# Side-chain swaps in an antibody Fv against a SoFic-like protein

The target is a bacterial adenylyltransferase SoFic-like C-terminal domain-containing protein.

Target sequence: MLEGISQTAQQTIDLIGQIRELMQHTKHRMRDECPKIYRQELLNNLFNHPYTKIEFVMEDLAVSRITATKYLDELASIGLLDKTKVGRSNFYINTPLMALFLERA

Starting Fv, numbered sequentially along each chain: VH: EVKLQQSGAELVKPGASVKLSCTASGFTFRNSSIHWVKQRPGQGLEWIGRINPVSRNAKYDPKFQGKATITVDMYSNIAYLRLTSLTSEDTAVYYCGRTGIYYPLDLWGAGTTVTVSS VL: DIELTQSPSSVPVTLGESVSISCRSSTSLFLGDGNGSLYWFLQRPGQSPQLLIYYASNRFSGVSDRFSGSGSGTDFTLRISRVEAGDFGVYYCLQRFDGLYTFGSGTKLEIK

Computed backbone of the complex, before any changes:
């Protein structure tokens, strides 16, 4: 029992560390390749869930739909997000982050 | 395994054009940008430019504007470098490299030698 | 355009000794978290370049702890302790601000 709990706790600590490392690398790449759109709030939005969408960015950053779309499309254009249509909505997948969570499944 | 395979050596005449290829194995271009780097004999590395495969957005060092064109075929996982109006200054080894999310240029091809000879 | 100036251009070194290589940027590469946006590569004779150091001071996977990077802002240093035969070649610094990559002029490490 205690060994099983300790192993699960260590796996969670490892995942948190991997997410922090990915976030650090994403931050640096945004600042290097998209400095004009980089904001800490945008980076935070990309890591709230393994996906984001225009409405989330509008809310989190308090920007127009046009501006939110511009930000997400630019991030997709440099390969940080995968733009995918689900029904009538566009979703922007943080694929490396999604992969970290799916490893746990 | 993950690698970049570059096309073979080219011997070309001044004024001609050449198109070099760089094929990804073990990964797809979708999450990467593909870069081209020039190295003349006995000289340092010169960054030519890169392409983002999804957007097909290319960015170049100003010195190579008009000289180099970078394109990509995502279905075949091949990136291309086209060089035009070749001169002896274009005689060099041309490397392709990958930049992913984590590290810049963490994977390189073996290079393609282009020799411009009259 | 950001320029990267490396010094020295060449340095002869005896096996087992330590050496430092300098890279100076024409503009600050500071990232705001104590790191610099500067990278180091080694190109051994007849080989493609390989990444050694990222964010000024972090060793890439598989890189010996004999290599250490330091610096921030405009001045960066790569130190190689206990130089081995496999360390000879040309060292390049790299920056990528605004998506424009620039290599430094290169520093050749050669046997004395």
């Amino acid at each position: 029992m205690l060994e099983g709990i300790s192993q699960t706790a260590q796996q969670t600590i490892d995942l948190i560390g991997q997410i922090r490392e990915l976030m650090q690398h994403t931050k640096h790449r945004m600042r290097d390749e998209c400095p004009k759109i980089y904001r800490q709030e945008l980076l935070n939005n990309l890591f709230n869930h393994p996906y984001t969408k225009i409405e989330f960015v509008m809310e989190d950053l308090a920007v127009s739909r046009i501006t939110a779309t511009k930000y997400l499309d630019e991030l997709a254009s440099i390969g940080l997000l995968d733009k995918t249509k689900v029904g009538r909505s566009n979703f922007y997948i943080n694929t490396p982050l999604m992969a970290l969570f799916l490893e746990r499944a | 395994e993950v690698k970049l395979q570059q096309s073979g050596a080219e011997l070309v005449k001044p004024g001609a054009s050449v198109k070099l290829s760089c094929t990804a194995s073990g990964f797809t271009f979708r999450n990467s940008s593909i870069h081209w780097v020039k190295q003349r004999p006995g000289q340092g590395l010169e960054w030519i430019g890169r392409i983002n495969p999804v957007s097909r957005n290319a960015k170049y060092d100003p010195k190579f504007q008009g000289k180099a064109t970078i394109t990509v075929d995502m279905y075949s996982n091949i990136a291309y470098l086209r060089l035009t109006s070749l001169t002896s200054e274009d005689t060099a080894v041309y490397y392709c490299g990958r930049t992913g999310i984590y590290y810049p240029l963490d994977l390189w091809g073996a290079g393609t030698t282009v020799t411009v000879s009259s | 355009d950001i320029e990267l100036t490396q010094s020295p251009s060449s340095v002869p070194v005896t096996l087992g000794e330590s050496v430092s290589i300098s890279c100076r940027s024409s503009t600050s590469l500071f990232l705001g978290d104590g790191n610099g946006s500067l990278y180091w590569f080694l190109q051994r004779p007849g080989q493609s370049p390989q990444l050694l150091i990222y964010y000024a001071s972090n060793r890439f996977s598989g890189v010996s702890d004999r290599f250490s990077g330091s610096g921030s802002g405009t001045d960066f240093t790569l130190r190689i302790s206990r130089v081995e035969a496999g360390d000879f070649g040309v060292y390049y610094c790299l920056q990528r601000f605004d998506g424009l990559y620039t290599f430094g002029s290169g520093t050749k490490l050669e046997i004395k």

All structures and binding effects are predicted from modelled interfaces, not measured.

## 1. VL F30I+L31G+N35R+G99F

In CDR-L1, F30 and N35 graze target R31 and H28, respectively, while L31 rests on H28 and hydrogen-bonds through its backbone to R31. In CDR-L3, G99 forms a backbone-to-backbone bond with target D32.

Given these swaps, predicted binding falls far short of the starting design, which remains the template. No reliable pose emerges. Removing the leucine or crowding the glycine site could each be responsible.

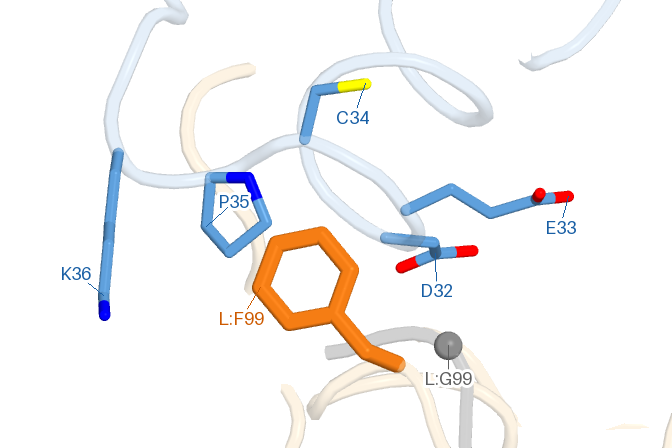
VL G99F, overlaid on the earlier pose near target D32, E33 and P35, with the old side chain gray, the new one orange and target residues blue. Each close-up shows one of several predicted models, with close polar atoms joined by dashes; the text goes by what most predictions agree on, which may be fewer bonds.

## 2. VH G100S+VL D98E

The backbone of VH G100, in CDR-H3, hydrogen-bonds to target R29. VL D98, in CDR-L3, pairs its backbone with that of target D32 and lies against P35.

Benchmarked against the template, this mutant ranks higher for predicted binding and replaces it. Both new residues keep the old contacts. VH N57 now meets target S77 and VL L31 packs against R31 and D32, while VH S55 loses its bond to S77 and VL Y55 leaves H25. A subtle reseating may explain the gain, but neither swap can be credited alone.

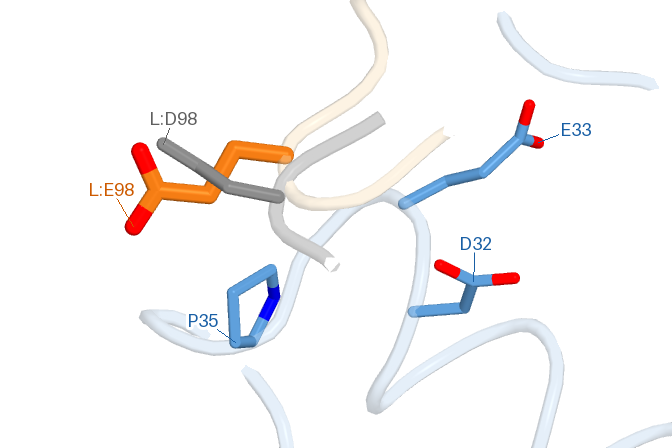
VL D98E beside target D32, E33 and P35.

## 3. VH S100A

The newly introduced S100 bonds to target R29 through its backbone.

Modelling the alanine suggests much poorer binding, with no dependable pose, so serine stays. The contacts do not explain this, since alanine offers the same backbone. The loop may need either serine's hydroxyl or glycine's flexibility to take its shape.

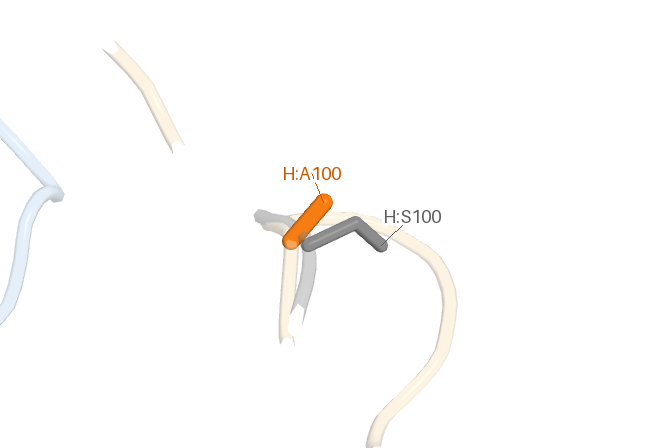
VH S100A, with no target residue near enough to draw.

## 4. VH Y102D+VL S37R

VH Y102, in CDR-H3, lies against target L22 and H25, and VL S37, in CDR-L1, hydrogen-bonds to target D32.

If we introduce both swaps, the prediction is far looser binding, and the template stands. The complex cannot be placed with confidence. A short carboxylate may suit the leucine surface poorly, or arginine may be too large for the serine's place.

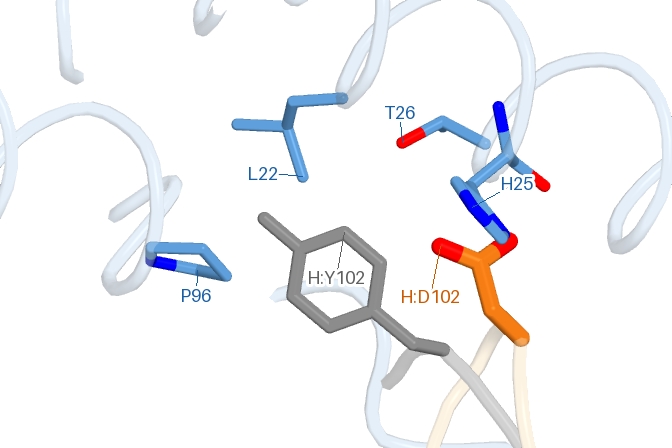
VH Y102D, overlaid on the earlier pose near target L22, H25 and P96.

## 5. VH I101L+VL L29N+L31D+R96N

VH I101, in CDR-H3, covers target L80 and P96. VL L29 has no stable partner, while VL L31 contacts target R31 and D32. VL R96, in CDR-L3, packs against target D32 and E33 and forms a salt bridge with D32, but sits near the like-charged R29.

Together the swaps are expected to improve binding, and all are carried forward. The pose shifts. VH L101 keeps the hydrophobic contacts, VL N29 remains free, and VL D31 and N96 only brush the target. New hydrogen bonds link the VH N31 backbone to target R29, VH S33 to E33, and VH R50 to the D32 backbone, although VH Y102 leaves L22. Relief of repulsion near R29 may contribute, but no swap is isolated.

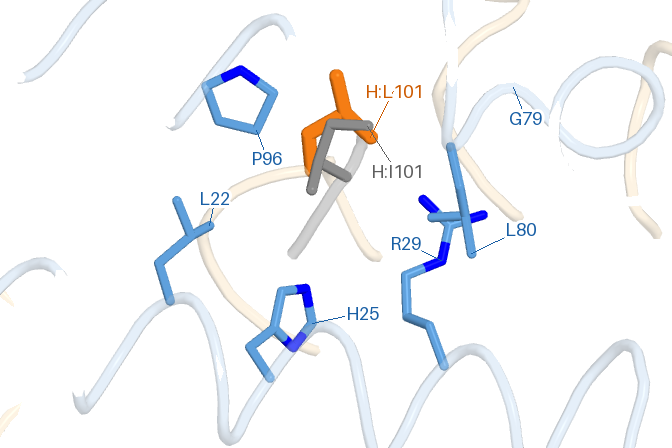
VH I101L among target H25, R29, L80 and P96.

## 6. VH L101I+VL N96H

VH L101 sits on target L80 and P96, and VL N96 just reaches target D32.

Given this pair, the mutant is expected to bind less well than the template and is dropped. VL H96 packs against and hydrogen-bonds to D32, but VH I101 retains only P96. Leucine may reach L80 better in the shifted pose, though the histidine could also carry a cost.

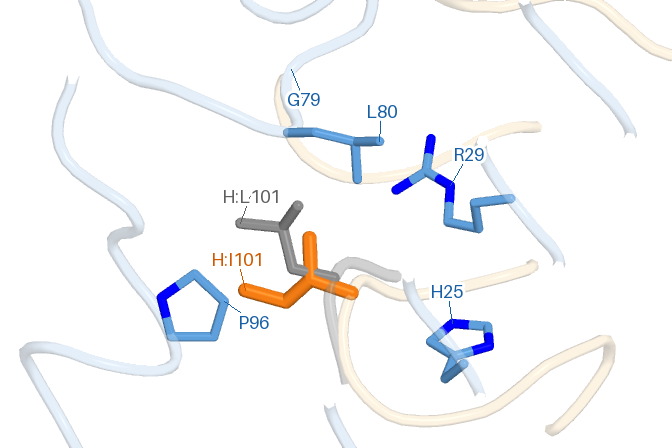
VH L101I near target L80 and P96.

## 7. VH N52D+S100F

N52, in CDR-H2, hydrogen-bonds to target E33 and to the backbone of I78, against which it also packs. The S100 backbone now bonds to target H25.

Compared with the template, the mutant ranks far lower for predicted binding, lacks a credible pose and is discarded. Aspartate would replace a hydrogen-bond donor with a negative charge beside E33, while phenylalanine enlarges a site already sensitive to alanine. Either might suffice.

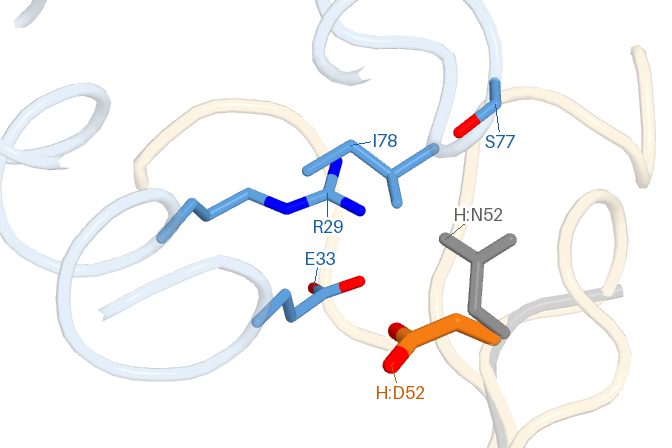
VH N52D, overlaid on the earlier pose near target R29, E33, S77 and I78.

## 8. VH P53T

P53, in CDR-H2, makes no lasting contact with the target.

The model suggests better binding with threonine, and this mutant becomes the template. T53 makes no lasting contact either, but its neighbour VH V54 now packs against target I78 and G79, while VH R50 loses its bond to the D32 backbone. Removing proline's constraint probably lets the loop settle onto this surface.

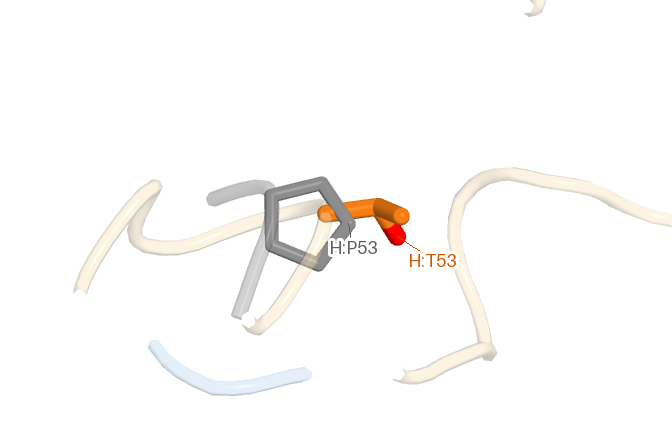
VH P53T, with no target residue within drawing range.

## 9. VH Y103N

Y103, in CDR-H3, only skims target H25.

If we introduce asparagine, we expect looser binding, so tyrosine is kept. N103 has no steady partner. Despite some new packing elsewhere, VH N31 and S33 lose their bonds to target R29, and VH N52 no longer packs on I78. The ring may therefore support the arrangement of the loops.

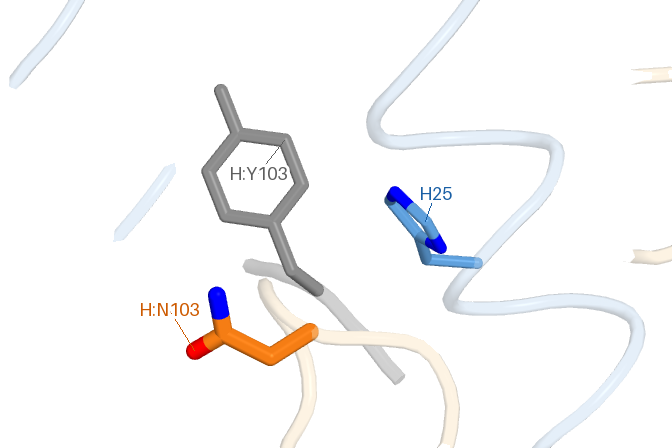
VH Y103N beside target H25.

## 10. VH N31W+N52K+VL Y55H+G99Y

The VH N31 backbone, in CDR-H1, bonds to target R29, and VH N52 bridges target E33 and I78. VL Y55, in CDR-L2, rests on target Q24, H25 and H28 and hydrogen-bonds to H25. VL G99 grazes target D32.

This combination is expected to weaken binding severely and is not retained. No trustworthy pose is found. Most of these swaps add bulk at the interface, so crowding is plausible, but their effects cannot be separated.

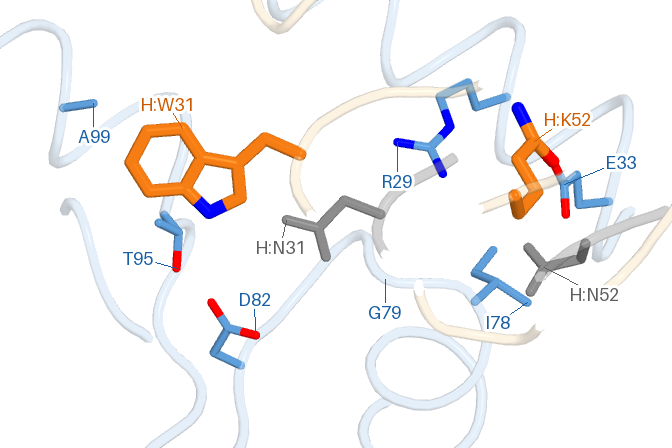
VH N52K and N31W, with target residues including R29, E33, I78 and D82.

## 11. VH S100H

S100 holds target H25 through a backbone hydrogen bond.

Given histidine here, predicted binding falls well below that of the template, which is unchanged. H100 makes no stable contact. VH Y102 gains packing on target L22 and H25, but VH N31 and S33 release R29, and S33 also releases E33. The larger side chain probably displaces the loop and disturbs these neighbouring bonds.

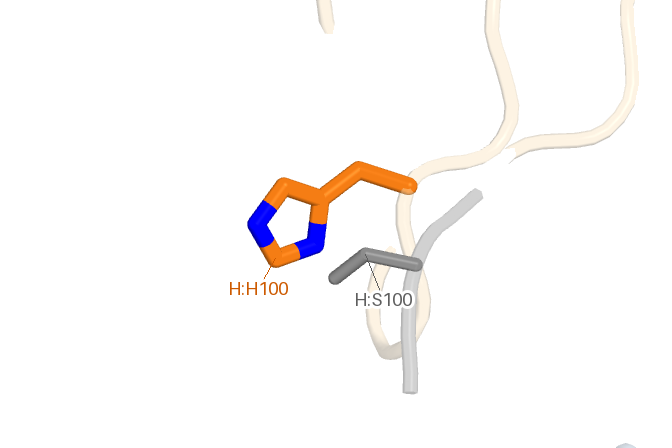
VH S100H, with no target residue close enough to show.

## 12. VL D33S+Y55F

D33, in CDR-L1, forms a salt bridge with target K27. Y55 lies along target Q24, H25 and H28, hydrogen-bonding to H25.

Benchmarked against the template, the mutant ranks much lower for predicted binding and is set aside. Its pose is unresolved. The swaps remove a charge and a hydroxyl, suggesting that polar recognition of this helix matters, without showing which group matters more.

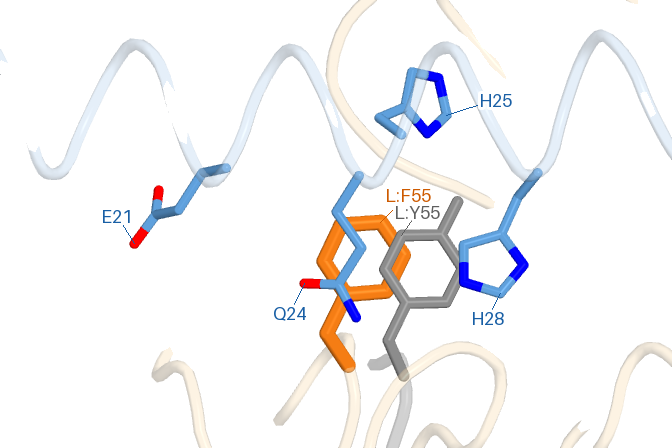
VL Y55F near target E21, Q24, H25 and H28.

## 13. VH Y102F+VL Y101I

VH Y102 rests on target P96, while VL Y101, in CDR-L3, hydrogen-bonds to target D32.

Modelling the pair suggests poorer binding, so both tyrosines stay. VH F102 adds packing on target L100, but VL I101 loses contact. The VH R50 salt bridge to D32 and the VH S33 bond to R29 also disappear. These losses may outweigh new bonds from VL Y54 to target E21 and the VL G99 backbone to D32.

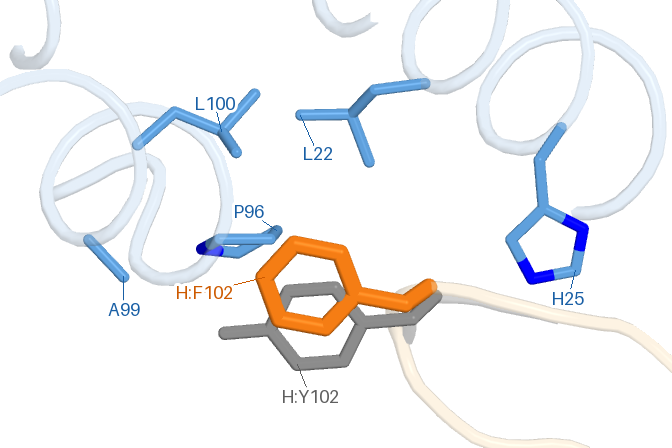
VH Y102F among target L22, H25, P96 and L100.

## 14. VH S55Y+S100T+VL D31G+N58Y

VH S55, in CDR-H2, pairs backbones with target S77, and the VH S100 backbone bonds to target H25. VL D31 brushes target R31, and VL N58, in CDR-L2, hydrogen-bonds to target Q24.

With these swaps we expect much looser binding, and the template is kept. The pose moves: VH Y55 packs on target A76 and S77, VL Y58 still bonds to Q24, and VH T100 and VL G31 make only glancing contact. VH R50 gains a salt bridge to E33, but the VH N31 and S33 bonds to R29 and E33 are lost. The resemblance to S100H makes threonine a suspect, though not an isolated cause.

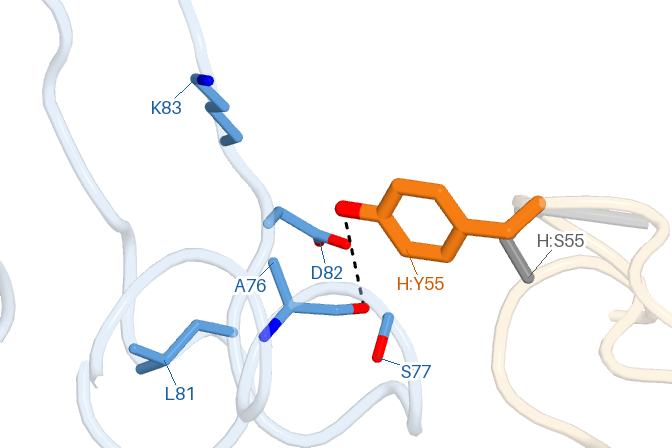
VH S55Y near target A76, S77 and D82, with the old binder overlaid on the new pose.

## 15. VH S33G+Y102R

S33, in CDR-H1, hydrogen-bonds to target R29 and E33, and Y102 contacts target P96.

The pair is expected to leave binding about as it is, and the template stays. G33 loses contact, while R102 lightly touches target Q18, E21, L22, H25 and L100. VL Y54 gains a bond to E21, and VL Y101 loses its bond to D32. The swaps may offset each other, or both positions may be tolerant.

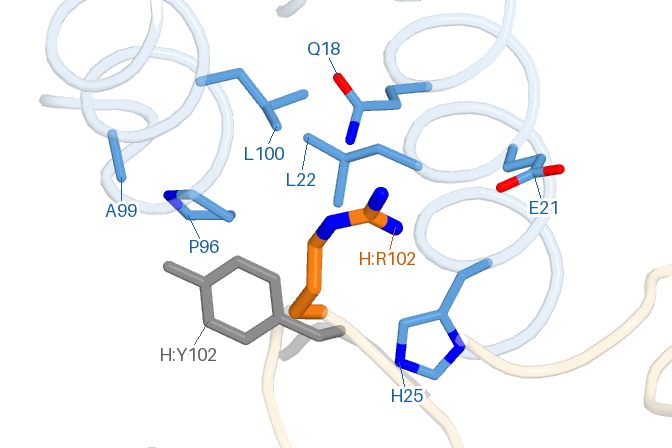
VH Y102R among target Q18, E21, L22, H25 and L100.

## The final design and what the target favors

The best design is mutant 8, which carries VH P53T+G100S+I101L and VL L29N+L31D+R96N+D98E. It has a confidently modelled interface and is predicted to bind far better than the starting Fv.

Final sequence: VH: EVKLQQSGAELVKPGASVKLSCTASGFTFRNSSIHWVKQRPGQGLEWIGRINTVSRNAKYDPKFQGKATITVDMYSNIAYLRLTSLTSEDTAVYYCGRTSLYYPLDLWGAGTTVTVSS VL: DIELTQSPSSVPVTLGESVSISCRSSTSNFDGDGNGSLYWFLQRPGQSPQLLIYYASNRFSGVSDRFSGSGSGTDFTLRISRVEAGDFGVYYCLQNFEGLYTFGSGTKLEIK

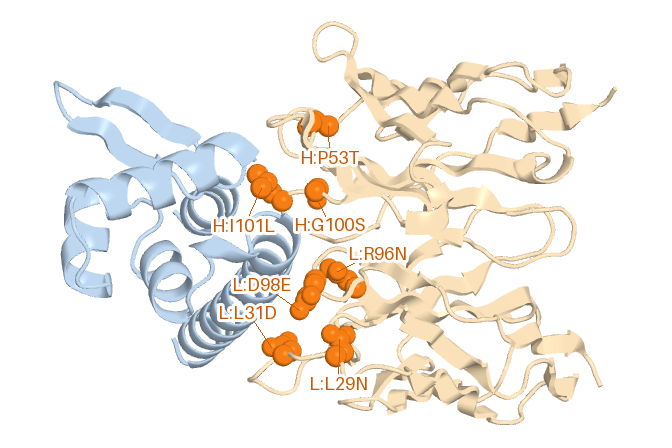
The final complex, with the target pale blue, the binder pale orange and side chains changed from the start as orange spheres.

The predictions favor polar partners along the target helix from Q24 to E33. VL D33 supplies an acid for K27, VL Y55 a ring and hydroxyl for H25, and VL N58 an amide for Q24. VH R50 and VL Y101 engage D32, while VH N31, S33 and N52 hold R29 and E33, although S33 can be lost alongside Y102R. Beside this helix, the target favors aliphatic packing, with VH L101 on L80 and P96 and VH V54 on S77 through G79.

The clearest single-swap preferences are in VH: threonine over proline at 53, serine over alanine or histidine at 100, and tyrosine over asparagine at 103. These probably act through loop shape. Less certainly, because the swaps came in groups, the predictions disfavor charge at VH 52, aspartate at VH 102, bulk at VL 99, and removing the polar groups of VL D33 and Y55 together.